Interviewer: The target is an RNA recognition motif domain from the Oceanospirillales, an order of bacteria; domains of this family typically bind RNA. The binder is an antibody Fv, numbered straight along each chain, VH and VL separately.
Target sequence: MNIILAGFTSDVTEAELRELLSRYAEVDELEIIPGDLPEQTVAILTVEASNAEAHWVSRRLTGLYWHGHSLRAYVSLF
Starting VH and VL: VH: EVQLVESGGGLVQPGGSLRLSCAASGFTFSSYYMHWVRKAPGKGLEWVARINPSRGYTRYADSVKGRFTISADTSKNTAYLQMNSLRAEDTAVYYCSRSESDYNPPLDYWGQGTLVTVSS VL: DIQMTQSPSSLSASVGDRVTITCRASQDIDDDLAWYQEKPGKAPKLLIYSASTLQSGVPSRFSGSRSGTDFTLTISSLQPEDFATYYCQQQYEILLTFGQGTKVEIK

Co-folded model of the target and the binder:
């Protein structure tokens, strides 16, 4: 299952993201994708989880206030 | 009927090793996270480790990282806790417990525990 | 780590009394809190999960509530079999933490 994480800026490091995510999920792969603007940066999380687990992780991350950011997360159907 | 039966506790010297087993029955073992929780004399409950038996993913409390290894054998419906470099503060009753594969389920069943005593 | 601070550490009460035990989380944990009962020589037993949901087979005299980061376990009319130690536990993060326990003694 893939989860798309947004709402942070390009100054966020992979190490910071992995520390946050480790609290809620067992992430197999993490890819940070920069956008044209710093606030358009997203992360793609690959999690080996059931559909229900992936949606629970997504709901946990959505609205989370972290490092001055209000995060959004979505389960990807790709 | 759900059952969790711990075994392998005993007396061991500091620096020694011990392996605990948790035999599970009455449920689909691979559908649950398996946990170890301990209770030291005069202290409360402390979560120790968990494993996802179907994926092999493990997580540990900081107090045991690098010394303890949780594992599972789905063919035997059994979880294990390998405890190395034991210290006096590891003296406790060790419980095995389960939670559904959901990220927010409680520890809904517990074994009766097995006593580990680390003493000189 | 999320610290769970439980109070009181012990209490004495009579059969029939209303007993209240509190647990405070060091951060917001939503409703992701469970309560357990431990009796000497017995396995811990789940009483309440998701802050207020009663586990199947648990007597209705047990209830749980939440106000912000403060959680409460209430026994509406204490029975002799309720003599035990009670623990709260957060299930908000993968790394689970318990409160230090509250020992309930029957007077």
Where on the target does this antibody sit?

Designer: On a patch with two electrical characters. One side is basic: target Arg23 and Arg60, with target Tyr24 beside them, all in helices. The other is acidic: target Glu26 and Glu48 in loops, Asp28 in a strand and Glu53 in a helix. Target Trp56 adds a large aromatic surface.

VL faces the basic side. Its Asp32 forms a salt bridge with target Arg60, Tyr92 lies over Tyr24 and Arg60, and Ile94 pairs backbone to backbone with Arg23. VH covers the acidic side, where its Arg50 and Arg55 form salt bridges with Glu26 and Glu48, and its Tyr57 hydrogen-bonds to Asp28. VH Tyr103 and Asn104 rest against Trp56.

Structures and outcomes alike are computed, the outcomes being judged at the modelled interface; nothing here is measured, and whether any of these antibodies really binds is unknown.

Interviewer: The first candidate has one substitution, R55K in VH. Does it matter which positive side chain faces Glu48?

Designer: The substitution is predicted to be tolerated, with no real change, so the baseline stays as it is. Arg55 lies against target Glu48 and forms a salt bridge with it. Lys55 does both too, and its salt bridges extend to target Asp28. The likely reason is that lysine keeps the positive charge this acidic spot can use.

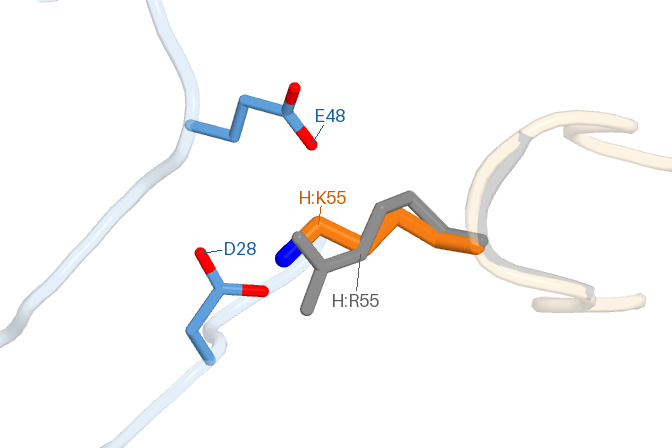
R55K in VH, with the old side chain in gray, the new one in orange, and target residues Asp28 and Glu48 in blue. The close-ups each come from a single predicted structure, whose polar contacts are dashed; the text counts only contacts that most of the models share.

Interviewer: Next is Y33F in VH, which removes a single hydroxyl. What becomes of that position?

Designer: Computed binding stays level, and the baseline is unchanged. Tyr33 hydrogen-bonds to target Glu53. Phe33 cannot, and it only grazes Glu26 and Glu53. The hydrogen bond therefore seems to contribute little in this setting, perhaps because the aromatic ring is still there.

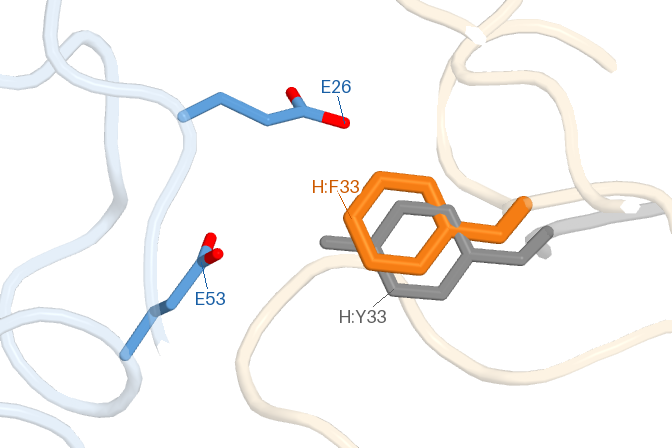
Y33F in VH, shown with target residues Glu26 and Glu53.

Interviewer: Y103K in VH swaps an aromatic residue beside Trp56 for a charged one. How does that candidate do?

Designer: It comes out even with the baseline, which again stays put. Tyr103 rests on target Trp56, whereas Lys103 has no lasting contact with the target. Losing a contact would normally be expected to cost something, so the contacts don't explain the neutral result.

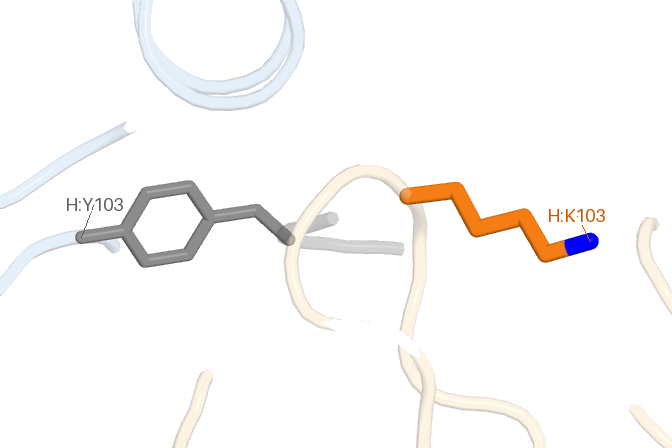
Y103K in VH, with no target residue close enough to be drawn.

Interviewer: Now four substitutions arrive together: R55W and Y103N in VH, Y92P and I94W in VL. What does the prediction say?

Designer: This candidate comes out behind, a plain predicted loss, and the baseline is kept. In the baseline, VH Arg55 pairs with target Glu48 and VH Tyr103 touches Trp56. VL Tyr92 covers Tyr24 and Arg60 and makes a backbone hydrogen bond to Arg60, while VL Ile94 pairs with Arg23 and lies along Tyr24 and Ala25. The new side chains are not placed reliably enough to describe their contacts. All four positions touch the target, and nothing here separates their effects.

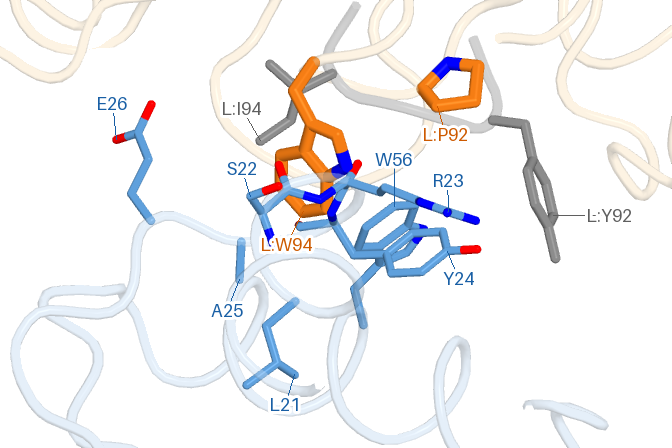
I94W and Y92P in VL, shown with target residues Leu21, Ser22, Arg23, Tyr24, Ala25, Glu26 and Trp56.

Interviewer: Back to a single change, Y103L in VH. Does a greasy side chain suit the neighborhood of Trp56?

Designer: It is predicted to be tolerated, no better and no worse, so the baseline carries on. Like Lys103, Leu103 makes no lasting contact with the target, and the touch on Trp56 is gone. VH Asp102 also ends up near target Glu53, negative beside negative, which should not help. In this baseline, the contact made by Tyr103 appears to be worth little.

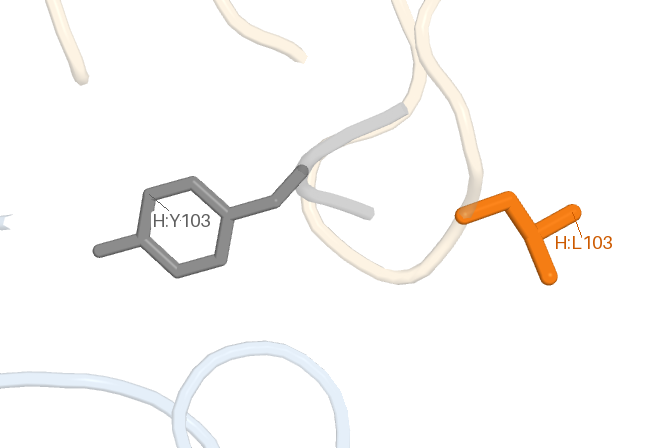
Y103L in VH, with no target residue close enough to be drawn.

Interviewer: The next candidate combines Y33F, R55K and P106E in VH with Q91G in VL. The first two are familiar; what does the set do?

Designer: The set is predicted to be advantageous, a plain gain, and all four substitutions enter the baseline. Lys55 keeps the contact and salt bridge with target Glu48 that Arg55 had. Phe33 gives up the hydrogen bond to Glu53 and finds no lasting contact. Position 106 touches nothing before or after, and VL Gly91 only brushes Trp56. VH Asp102 now sits near Glu26, another pairing of like charges. These contacts don't explain the gain. Y33F and R55K are each neutral alone, but that doesn't show whether P106E, Q91G or the combination is responsible.

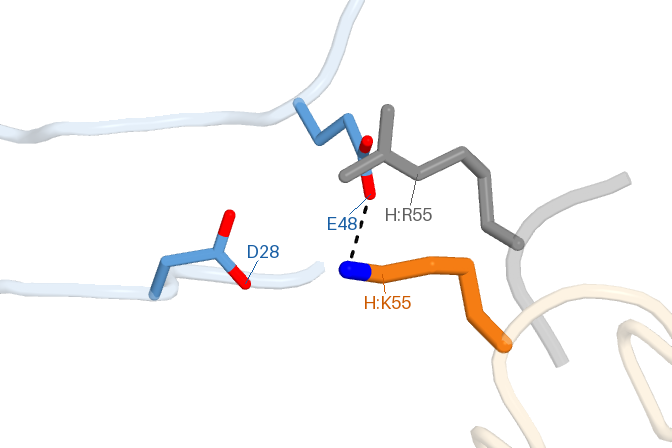
R55K in VH within the four-substitution candidate, shown with target residues Asp28 and Glu48.

Interviewer: With Phe33, Lys55 and Glu106 in VH and Gly91 in VL now in place, Y57R in VH adds another positive charge near the acidic residues. Is it useful?

Designer: Predicted affinity hardly moves, and the baseline stays. Tyr57 lies against target Glu26 and hydrogen-bonds to Asp28. Arg57 still covers Glu26 and forms salt bridges with both acids. Meanwhile VH Arg59 loses its salt bridge with Glu26, and VH Asn52 gains a hydrogen bond to it. One reading is that the new charge pairing is offset by the one lost nearby.

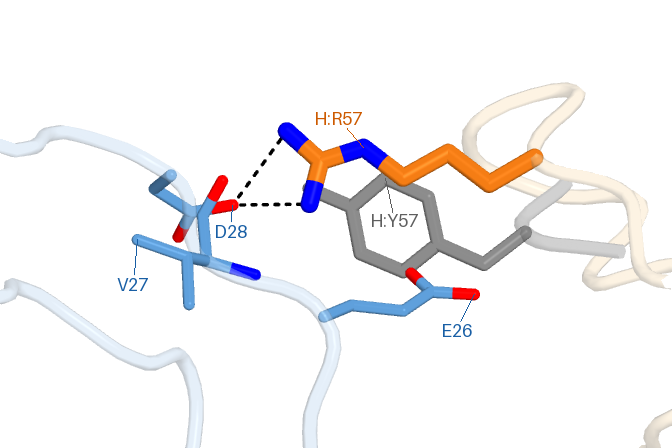
Y57R in VH, shown with target residues Glu26, Val27 and Asp28.

Interviewer: L95P in VL changes a residue with no lasting contact of its own. Can it matter?

Designer: It can: computed binding goes up, a plain gain, and Pro95 joins the baseline. Pro95 itself only skims target Arg23. Across the interface, VH Phe33 and Asn52 now lie against Glu26, and Asn52 hydrogen-bonds to it. In exchange, VH Arg59 loses a salt bridge with Glu26, and VL Ile94 no longer covers Tyr24 and Ala25. The closer fit around Glu26 may contribute, but the contacts don't show how a change in VL would bring it about.

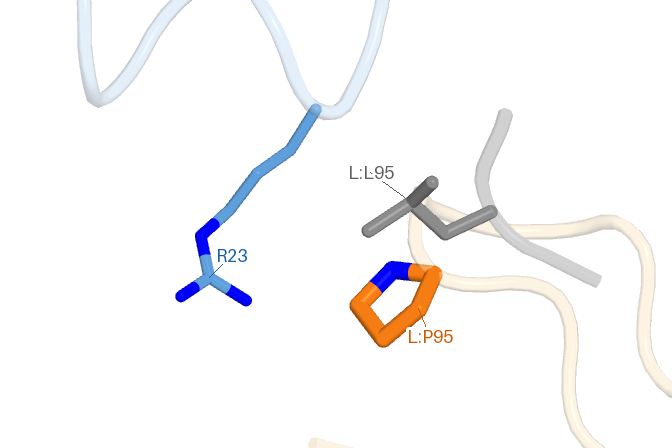
L95P in VL, shown with target residue Arg23.

Interviewer: Y57R in VH returns, this time on the baseline with Pro95. Same result?

Designer: No, this time it is predicted to be damaging, with a large loss, and Tyr57 stays. In this baseline Tyr57 lies against target Glu26 and hydrogen-bonds to Asp28 and to the backbone of Val27. Arg57 keeps the Val27 bond, touches Glu26 and Asp28, and forms a salt bridge with Asp28. Around it, VH Phe33 comes away from Glu26 and VH Arg59 loses a hydrogen bond to the backbone of Ala25, though VH Tyr103 gains contact with Ala25. The added charge probably doesn't repay those neighboring losses, so the same substitution can depend heavily on its surroundings.

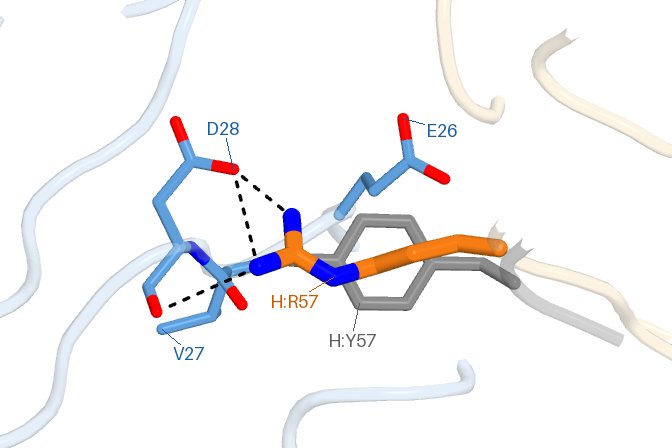
Y57R in VH on the baseline with Pro95, shown with target residues Glu26, Val27 and Asp28.

Interviewer: On the basic side, D30Y in VL trades an acid for an aromatic residue. What follows?

Designer: A predicted loss follows, and Asp30 is retained. Asp30 forms salt bridges with target Arg59 and Arg60; Tyr30 makes no lasting contact. VH Arg59, a different residue from the target's Arg59, also loses its hydrogen bond to the backbone of Ala25. The simplest inference is that two positive target residues lose a negative partner that tyrosine cannot replace.

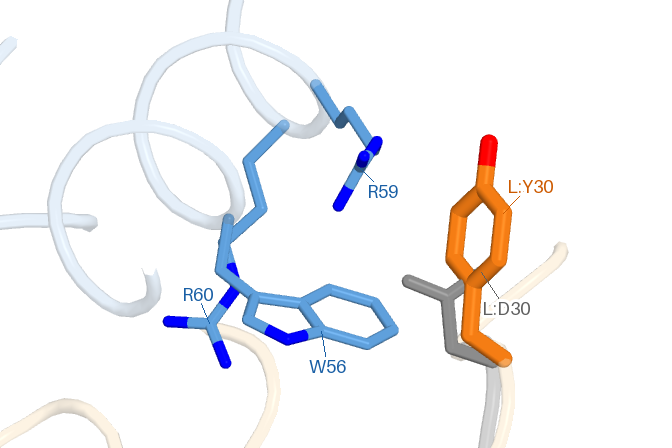
D30Y in VL, shown with target residues Trp56, Arg59 and Arg60.

Interviewer: N104R in VH puts a positive charge at a position that no longer touches the target. Any effect?

Designer: The candidate comes out ahead in the prediction, a plain gain, and Arg104 is carried forward. Yet neither Asn104 nor Arg104 has a lasting contact with the target, and no other contact is seen to change. The contacts leave this gain unexplained.

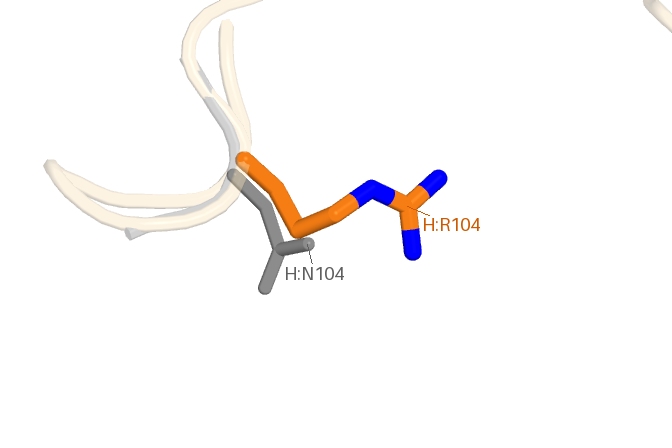
N104R in VH, with no target residue close enough to be drawn.

Interviewer: Position 55 in VH comes up again, now as K55F. Can an aromatic ring stand in for the charge?

Designer: Not according to the prediction, which shows a large loss, so Lys55 stays. Lys55 forms salt bridges with target Asp28 and Glu48 and lies against Glu48. The placement of Phe55 is too uncertain for its contacts to be read. Still, phenylalanine carries no charge, so it cannot form those salt bridges, and that is the likely cost.

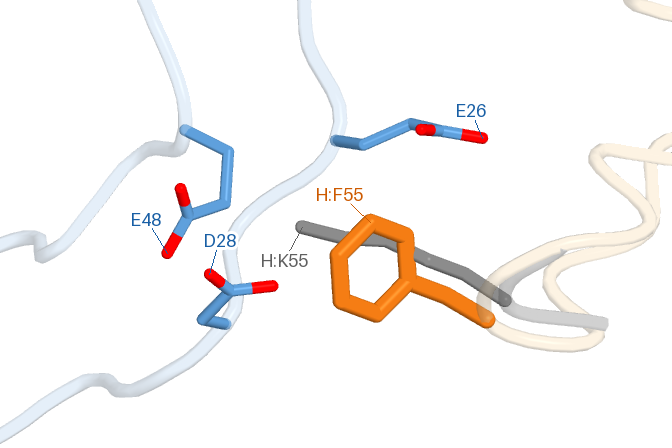
K55F in VH, shown with target residues Glu26, Asp28 and Glu48.

Interviewer: Y57H in VH keeps a ring that can hydrogen-bond, only smaller. Is that enough?

Designer: Predicted affinity decreases, a plain loss, and Tyr57 remains. His57 still lies against target Glu26 and hydrogen-bonds to it, but the bonds to Asp28 and the Val27 backbone are gone. Elsewhere, VH Arg59 gains a salt bridge with Glu26 and VH Asp102 gains contacts at Ala25 and Glu26, while VL Glu93 loses its salt bridge with Arg23. Histidine probably falls short because it replaces only part of what Tyr57 does.

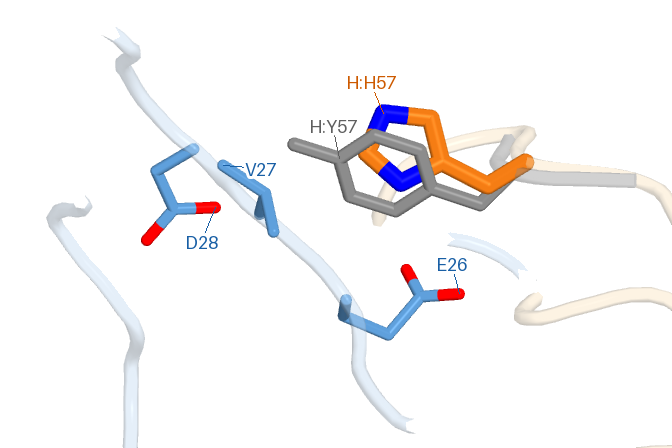
Y57H in VH, shown with target residues Glu26, Val27 and Asp28.

Interviewer: Another set of four: F33G, Y57Q and Y103M in VH, with Y92W in VL. How does it compare?

Designer: It falls far behind in the prediction, and none of the four is kept. In the baseline, Phe33 and Tyr57 both lie against target Glu26, and Tyr57 adds its two hydrogen bonds. Tyr103 now spans Ala49, Glu53, Trp56 and Val57, and VL Tyr92 covers Arg60. The replacements have no dependable placement. The set disturbs four contact positions at once, so the loss can't be pinned on any one of them.

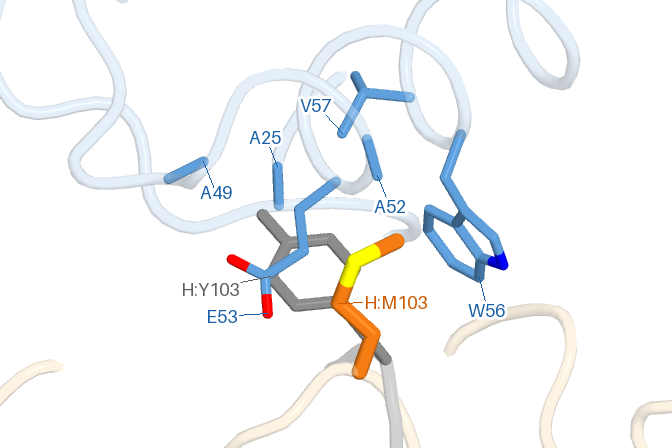
Y103M in VH, shown with target residues Ala25, Ala49, Ala52, Glu53, Trp56 and Val57.

Interviewer: And K55G, Y57F and R59G in VH together with Y92S in VL?

Designer: This set is also predicted to be strongly damaging, and the baseline holds. Lys55 supplies the salt bridges to target Asp28 and Glu48, and Tyr57 the hydrogen bonds to Asp28 and the Val27 backbone. VH Arg59 hydrogen-bonds to the backbones of Ser22 and Ala25, and VL Tyr92 lies over Arg60. The new residues can't be placed with confidence. The set removes two positive charges from VH, a plausible part of the cost, but the individual shares are unknown.

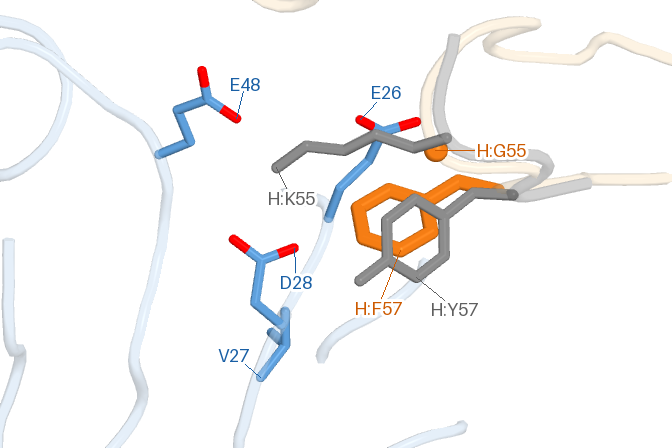
Y57F and K55G in VH, shown with target residues Glu26, Val27, Asp28 and Glu48.

Interviewer: Y103N in VH tests position 103 alone on the current baseline. Does it behave as lysine and leucine did?

Designer: It doesn't: computed binding goes down, a plain loss, and Tyr103 stays. Tyr103 reaches across target Ala49, Glu53, Trp56 and Val57, while Asn103 touches only Trp56, which VH Asp102 now meets as well. The small polar side chain probably covers too little surface. Lysine and leucine were tried when Tyr103 touched Trp56 alone, so there was less to lose.

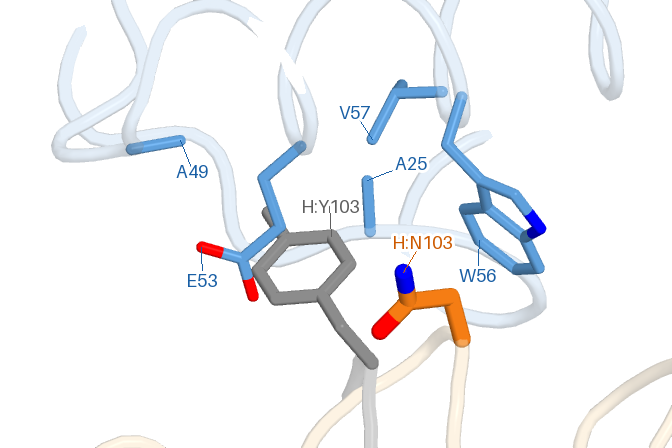
Y103N in VH, shown with target residues Ala25, Ala49, Glu53, Trp56 and Val57.

Interviewer: Which design stands as the overall best, then?

Designer: The baseline that gained Arg104. It differs from the start by Y33F, R55K, N104R and P106E in VH, and by Q91G and L95P in VL. It is predicted to bind far better than the starting design, though its modelled interface earns only moderate confidence.
Final VH and VL: VH: EVQLVESGGGLVQPGGSLRLSCAASGFTFSSYFMHWVRKAPGKGLEWVARINPSKGYTRYADSVKGRFTISADTSKNTAYLQMNSLRAEDTAVYYCSRSESDYRPELDYWGQGTLVTVSS VL: DIQMTQSPSSLSASVGDRVTITCRASQDIDDDLAWYQEKPGKAPKLLIYSASTLQSGVPSRFSGSRSGTDFTLTISSLQPEDFATYYCQQGYEIPLTFGQGTKVEIK

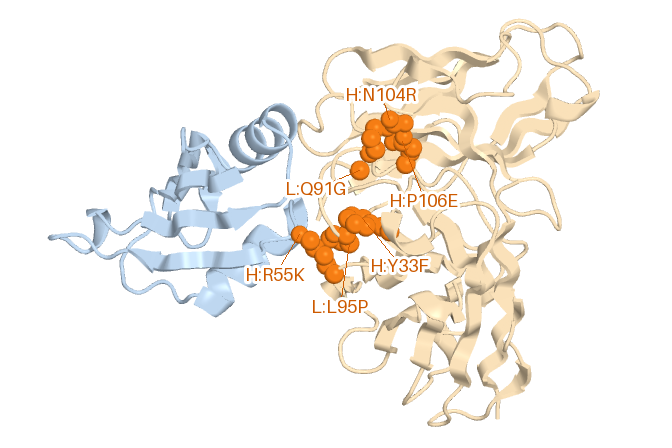
The whole final complex, with the target in pale blue, the binder in pale orange, and the side chains that differ from the start as orange spheres.

Interviewer: What does this target want from a binder?

Designer: The predictions favor matching its two charged sides. Facing target Asp28 and Glu48, VH position 55 needs a positive side chain: arginine and lysine are interchangeable in the one direct comparison, while phenylalanine costs a great deal. Facing target Arg59 and Arg60, VL position 30 favors an acid. VL Asp32 plays a similar part at Arg60 but is never varied.

VH position 57 favors tyrosine, which combines contact at Glu26 with hydrogen bonds to Asp28 and the Val27 backbone. Histidine loses ground there, and arginine goes from neutral to badly damaging as the baseline changes. At VH position 103, tyrosine is worth keeping once it spreads over Ala49, Glu53, Trp56 and Val57. At VH position 33, phenylalanine is an acceptable replacement for tyrosine.

Some points stay open. VL Pro95 and VH Arg104 each bring a predicted gain that their own contacts don't explain. VH Arg59 and VL Tyr92 and Ile94 make contacts worth preserving, but they change only within losing groups, so their separate value is unknown.

What to avoid is removing a charge that faces its opposite, or replacing several contact residues at once with side chains of a different character. Each set that does so loses, whereas the one winning set keeps the charge at 55 and an aromatic ring at 33.